Nanobody substitutions against a cupin domain protein

The target is (S)-ureidoglycine aminohydrolase cupin domain-containing protein.

Target sequence: MAHFVRFDREDLPPPEMSAPSPEKVLAGDPRFTLWTLDADMDETRFAGYWASTPGTWRVSYDEWEYCTLVEGHAIVKEDGKEAVHLHPGDHFIFRPGYTGQWQVVEPVLKTFVVIMSAR

Starting nanobody, numbered sequentially along the chain: QVQLVESGGGLVQPGGSLRLSCAASGFTFRSGYMIWVRQAPGKGPEWIAYIGRSAARFRDDSTKGRFTISRDNAKNTLYLQMTSLKPEDTALYYCARGLPPFSDYDYRGPGTQVTVSS

A model of the two together, with the target as the first chain:
Amino acid sequence: MAHFVRFDREDLPPPEMSAPSPEKVLAGDPRFTLWTLDADMDETRFAGYWASTPGTWRVSYDEWEYCTLVEGHAIVKEDGKEAVHLHPGDHFIFRPGYTGQWQVVEPVLKTFVVIMSAR
Amino acid sequence: QVQLVESGGGLVQPGGSLRLSCAASGFTFRSGYMIWVRQAPGKGPEWIAYIGRSAARFRDDSTKGRFTISRDNAKNTLYLQMTSLKPEDTALYYCARGLPPFSDYDYRGPGTQVTVSS
């Protein structure tokens, strides 16, 4: 069992394909690709890559998530707040309780670390 | 095509028990994350528990210890065993196929009504 895990875009596991629930979609037809590169045995911490094609959808975060944007252009807008544009090189966190929307303007690729708040 | 169909809801007295089932088809069930979600009248959806390949997790202590989530991969079926039911557990209960984080699920069933009342 390896104790060191390097993110390597040229050596990815098979992806999981998905999309937002239809009732959450505000515009377009966004499609998600998820590569889970690491997960603990309790399945409470996950890390990997996530990608999305263009579109706009509602989000609600019950978990803590740290992200880096690798490619693309997205706009995140928390309910009641100003929109924030995200570009390659940006680092950001969603905290539990965040509600709002994602808009993918140009196809995005991001890294993520998710910590679930489940018990 | 993905299909999720819940059953087992009904009217029950406080303190009672129900076992909900979710029959799944159209995807590789054993490799998916499965979630129970409920929506009480006038409230938004609230996830309750999820089960991955090896672990089950609950949103909080209000249902942990009263509810048990399980799956039978041979039958493509997800279960929620509910005991010590309270009036505040009254809701539409549905299962969903999810991603971590499971707050973003990509498909859900139509749900089964659970009503806890004297």

All structures and binding outcomes here are computed predictions, and none has been measured.

Q: Binder Pro100, in CDR3, only grazes target Leu34. What does P100F do?

A: Predicted binding is essentially unchanged. Phe100 reaches target Leu34, Phe46, Phe112 and Val114, a nonpolar patch on the strands. The contacts do not explain why this extra packing brings no gain, and the starting design stays.

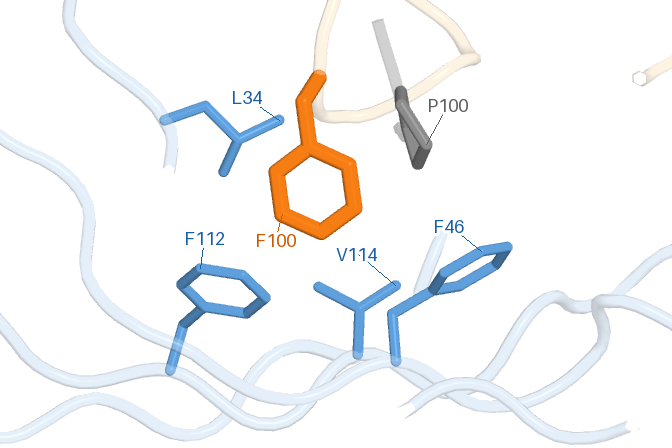
P100F, with the old side chain in gray, the new one in orange, and target Leu34, Phe46, Phe112 and Val114 in blue. These views use one predicted model apiece and draw its polar contacts as dashes; the text goes by what most predictions agree on, which may be fewer bonds.

Q: Binder Ser54, in CDR2, lightly contacts Met41 and Glu43 in a target loop. How does S54R fare?

A: This mutant is predicted to bind more tightly. Arg54 lies against both residues, hydrogen-bonds to the backbone of target Asp40 and Met41, and bonds to target Glu43 through its own backbone. Arginine's length and hydrogen-bond donors probably suit this acidic loop. S54R is carried forward.

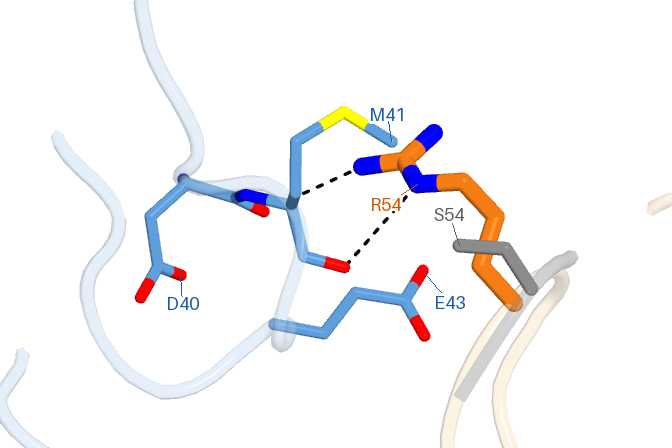
S54R beside target Asp40, Met41 and Glu43.

Q: Binder Tyr33, in CDR1, hydrogen-bonds to target Glu43 and rests against it and target Phe46. What follows from Y33W?

A: The calculation has no clear preference, so Tyr33 stays. Tryptophan keeps the packing without the hydrogen bond, suggesting that the bond contributes little.

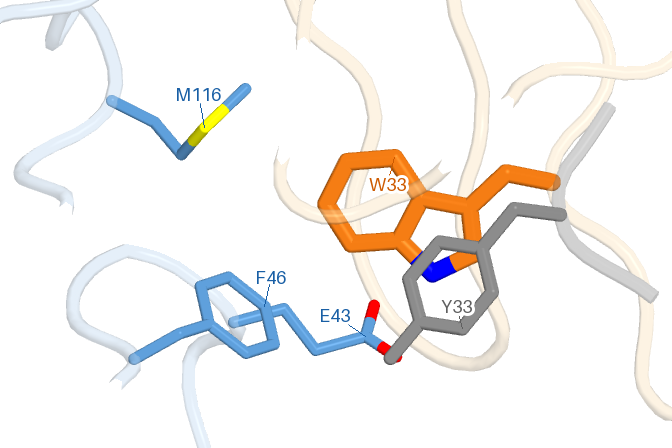
Y33W with target Glu43, Phe46 and Met116.

Q: Binder Gly52, in CDR2, sits just within reach of target Glu43. What is the effect of G52D?

A: It is strongly disfavored by the calculation, and Gly52 is kept. No reliable bound arrangement emerges, so new contacts cannot be assigned. The site may lack room for a side chain, or the loop may need glycine's backbone freedom.

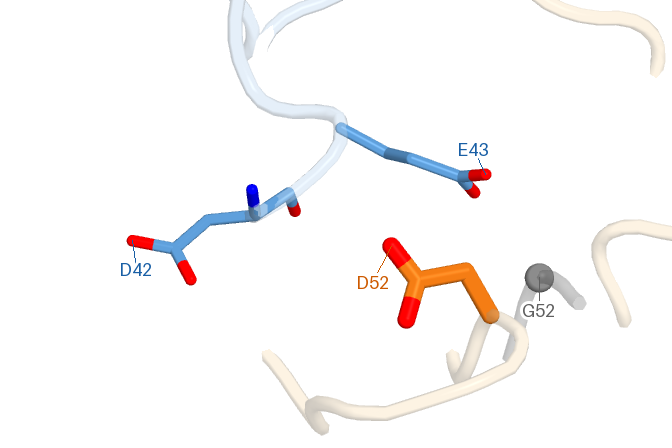
G52D with target Asp42 and Glu43.

Q: Binder Phe102, in CDR3, lies against target Trp50, Glu63, Glu65 and Val114. How does F102H compare?

A: The substitution is predicted to impair binding and is dropped. His102 meets target Trp50 and Tyr61 and hydrogen-bonds to target Glu65, but leaves Val114. The new bond probably cannot repay the loss of a larger, nonpolar surface.

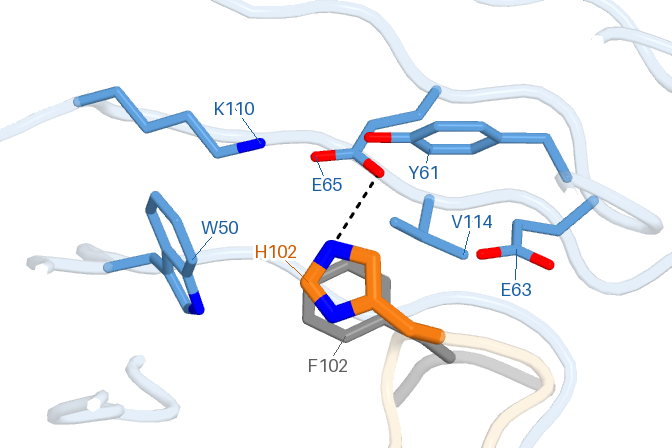
F102H among target Trp50, Tyr61, Glu63, Glu65 and Val114.

Q: Binder Pro101, in CDR3, contacts target Leu34, Phe46, Phe112 and Val114. What happens with P101M?

A: Affinity is expected to stay about the same, and Pro101 remains. Methionine touches the same residues, so one nonpolar side chain seems simply to stand in for another.

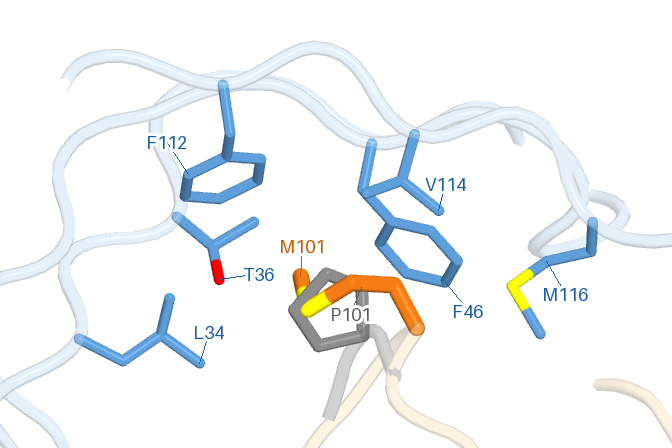
P101M facing target Leu34, Phe46, Phe112 and Val114.

Q: What if binder Pro101, on that same nonpolar patch, becomes aromatic through P101Y?

A: This is computed to be neutral and is not adopted. Tyr101 keeps the patch and adds packing and a hydrogen bond with target Thr36. Meanwhile binder Tyr33 loses target Phe46 and binder Arg57 loses target Thr44, which may cancel the gain.

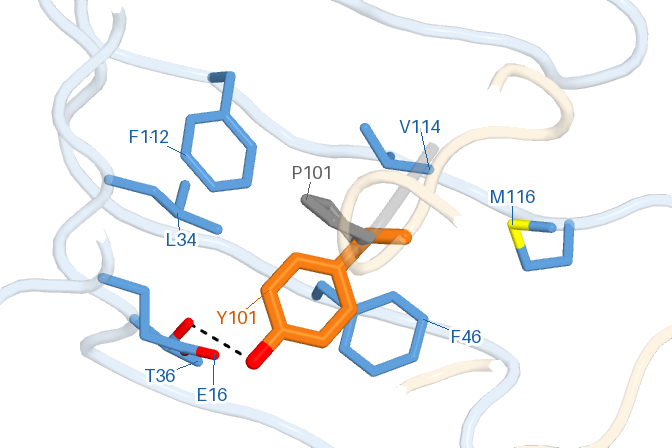
P101Y with target Leu34, Thr36, Phe46, Phe112 and Val114.

Q: Binder Phe102 still touches target Trp50, Glu63, Glu65 and Val114. What does F102M do?

A: The mutant is predicted to bind about as well as the best design so far, which keeps Phe102. Met102 settles against target Met116 instead, while binder Pro101 picks up target Glu63. A flexible nonpolar chain can apparently find comparable packing nearby.

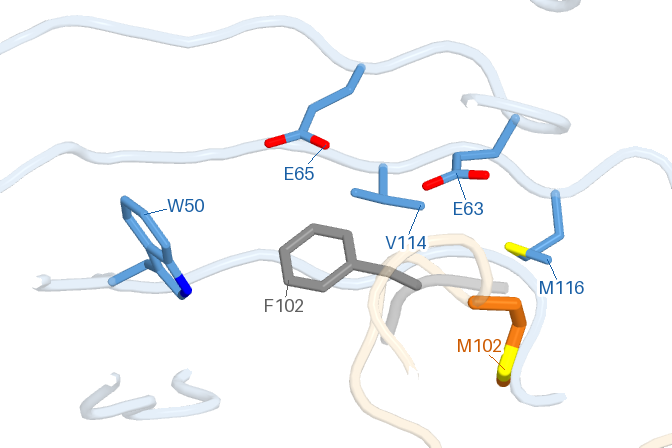
F102M with target Trp50, Glu63, Glu65, Val114 and Met116.

Q: Binder Gly52 makes only slight contact with target Glu43. How does G52E fare?

A: It is expected to reduce affinity sharply and is set aside. The model cannot place this mutant on the target with confidence. Glutamate's extra length over aspartate offers no rescue, consistent with a need for glycine's small size or flexibility.

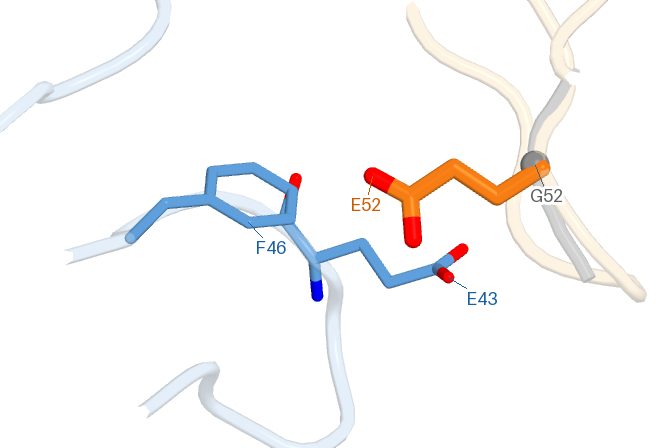
G52E laid onto the earlier design's pose, with target Glu43 and Phe46.

Q: Binder Tyr33 contacts target Phe46 and hydrogen-bonds to target Glu43. What comes of removing its ring with Y33M?

A: Predicted binding hardly moves, and Tyr33 is retained. Met33 has no persistent contact with the target, although the backbone of binder Tyr105 gains a hydrogen bond to target Ser21. Position 33 therefore seems to bear little of the load.

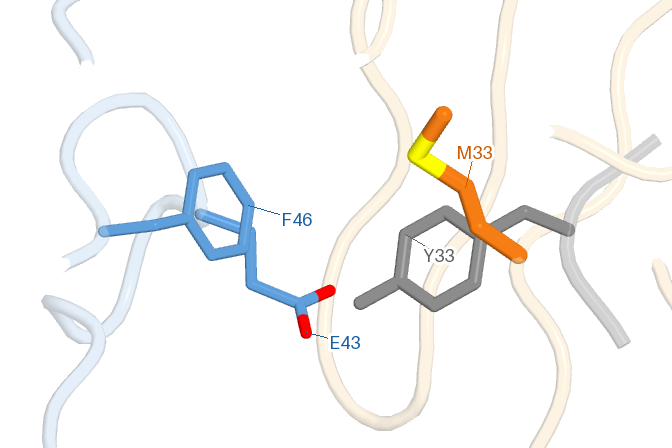
Y33M with target Glu43 and Phe46.

Q: Binder Asp106, in CDR3, skims the target stretch from Ser18 to Pro22. What is the effect of D106F?

A: The substitution is computed to be favorable. Phe106 rests against target Ala19 and Phe32, nonpolar partners that plausibly suit a ring better than a carboxylate, which is costly to strip of water. Contacts also shift elsewhere, with binder Arg54 trading its bond to the backbone of target Met41 for one to Ala39. D106F joins S54R in the best design so far.

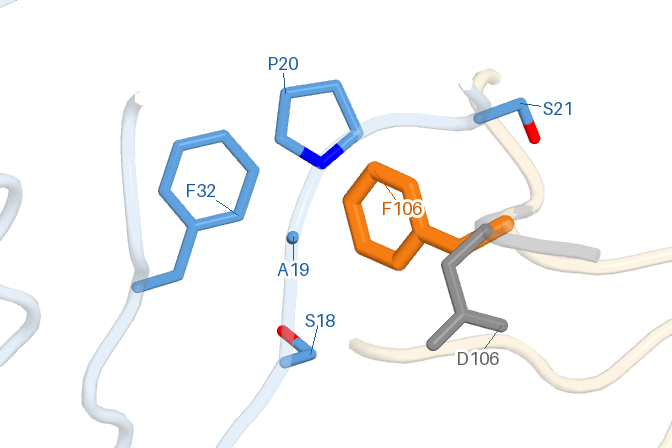
D106F with target Ser18, Ala19, Pro20, Ser21 and Phe32.

Q: Binder Tyr33 still bonds to target Glu43 and leans on target Phe46. What happens when Y33F removes just its hydroxyl?

A: No real change in affinity is expected, so Tyr33 stays. Phe33 packs against both residues without the hydrogen bond, and binder Arg108 loses a salt bridge to target Glu23. As with tryptophan and methionine, the hydroxyl appears dispensable.

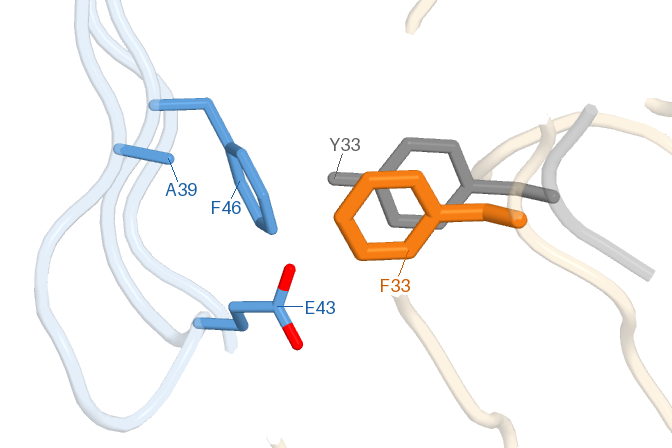
Y33F with target Ala39, Glu43 and Phe46.

Q: Binder Gly52 remains at the fringe of target Glu43. What does G52H do?

A: The mutant is predicted to bind far more weakly and is discarded. It yields no dependable model of the complex. Histidine is not acidic, so repulsion from target Glu43 is unlikely to be the common cause at this position. Crowding or backbone strain fits better.

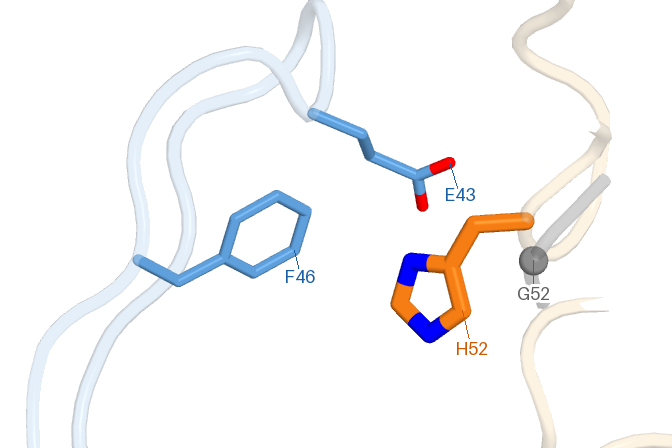
G52H with target Glu43 and Phe46.

Q: Binder Gly32, in CDR1, only brushes target Glu16. What does G32Y do?

A: It is predicted to improve binding greatly, and is carried forward with S54R and D106F. Tyr32 lies against target Glu16, on a strand. CDR3 also shifts: binder Leu99 moves from target Glu16 and Leu34 to Phe46, and binder Pro100 and Pro101 both reach target Met116. The ring may fill a gap and help seat the neighboring loop, though its own contact hardly explains so large an effect.

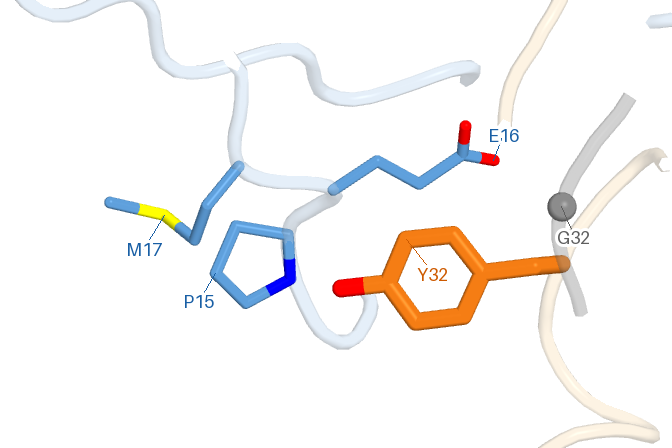
G32Y beside target Pro15, Glu16 and Met17.

Q: Binder Gly52 still scarcely meets target Glu43. How does G52A, which adds a methyl group, compare?

A: It is computed to be highly unfavorable, and glycine stays. Ala52 contacts target Glu43, but binder Arg54 loses its packing there and its bonds to the backbone of target Ala39 and Asp40. Even a methyl seems to disturb how CDR2 sits on this loop, which would also account for the larger replacements.

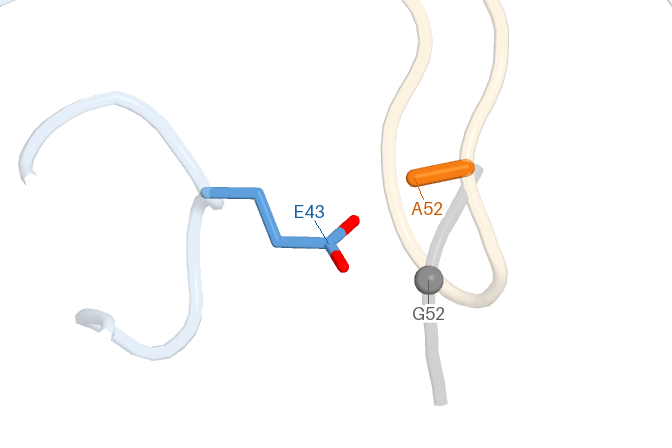
G52A with target Glu43.

Q: Binder Arg54 hydrogen-bonds to the backbone of target Ala39 and Asp40 and lies along target Met41 and Glu43. What follows from R54A?

A: The calculation strongly disfavors it, so Arg54 is kept. Ala54 retains only a glancing contact with target Glu43. Like the original serine, it is probably too short to grip the loop.

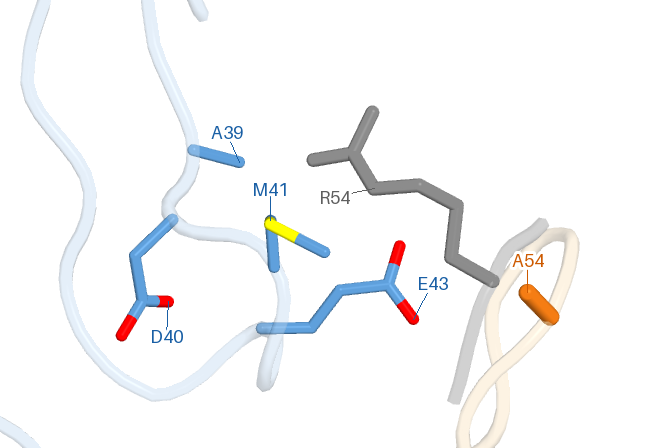
R54A with target Ala39, Asp40, Met41 and Glu43.

Q: Binder Phe102 now sits among target Leu34, Trp50, Phe112 and Val114. How does F102I fare?

A: The substitution is expected to reduce affinity and is not kept. Ile102 reaches only target Leu34. Nonpolar character alone seems insufficient: branched isoleucine probably lacks both the span of phenylalanine and the flexibility of methionine.

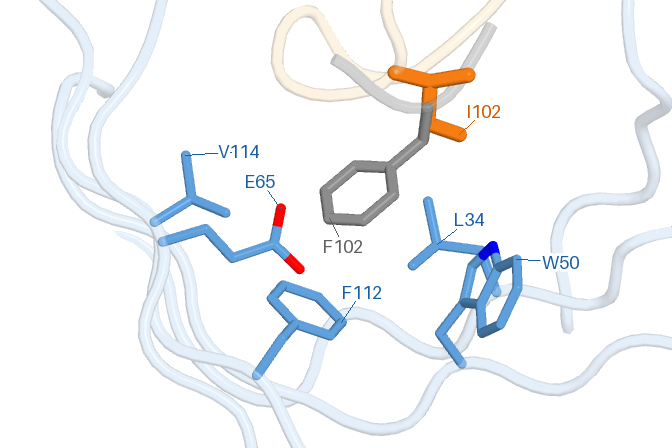
F102I among target Leu34, Trp50, Phe112 and Val114.

The best design overall carries G32Y, S54R and D106F. It is predicted to bind far more tightly than the starting nanobody, and its interface is modelled with confidence.

Final sequence: QVQLVESGGGLVQPGGSLRLSCAASGFTFRSYYMIWVRQAPGKGPEWIAYIGRRAARFRDDSTKGRFTISRDNAKNTLYLQMTSLKPEDTALYYCARGLPPFSDYFYRGPGTQVTVSS

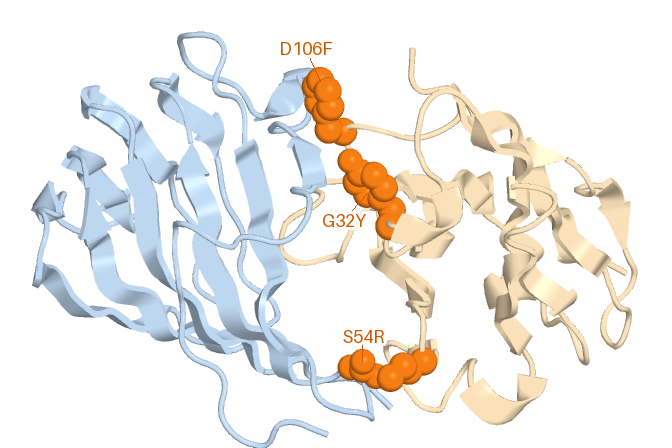
The whole final complex, with the target in pale blue, the binder in pale orange, and the G32Y, S54R and D106F side chains as orange spheres.

Against this target, the predictions favor a binder that holds the loop from target Ala39 to Glu43 with hydrogen bonds while covering nonpolar surface with aromatic rings. In CDR2 they favor a long hydrogen-bond donor, Arg54, together with glycine at position 52. They favor rings at binder Tyr32, against target Glu16, and at binder Phe106, which meets target Ala19 and Pro22 in the final model. At binder position 102 they favor a nonpolar side chain with reach: phenylalanine covers target Leu34, Trp50, Phe112 and Val114, and methionine is a comparable alternative in an earlier design.

The final model also has salt bridges from binder Arg57, Arg59, Asp61 and Asp104 to target Asp42, Asp62, Arg119 and Lys24, respectively, though no mutant tests their worth. Binder positions 33, 100 and 101 accept the nonpolar and aromatic replacements tried, without predicted gain. The binder changes that the predictions advise against are adding a side chain at position 52, shortening Arg54, and placing a polar or short, branched residue at position 102.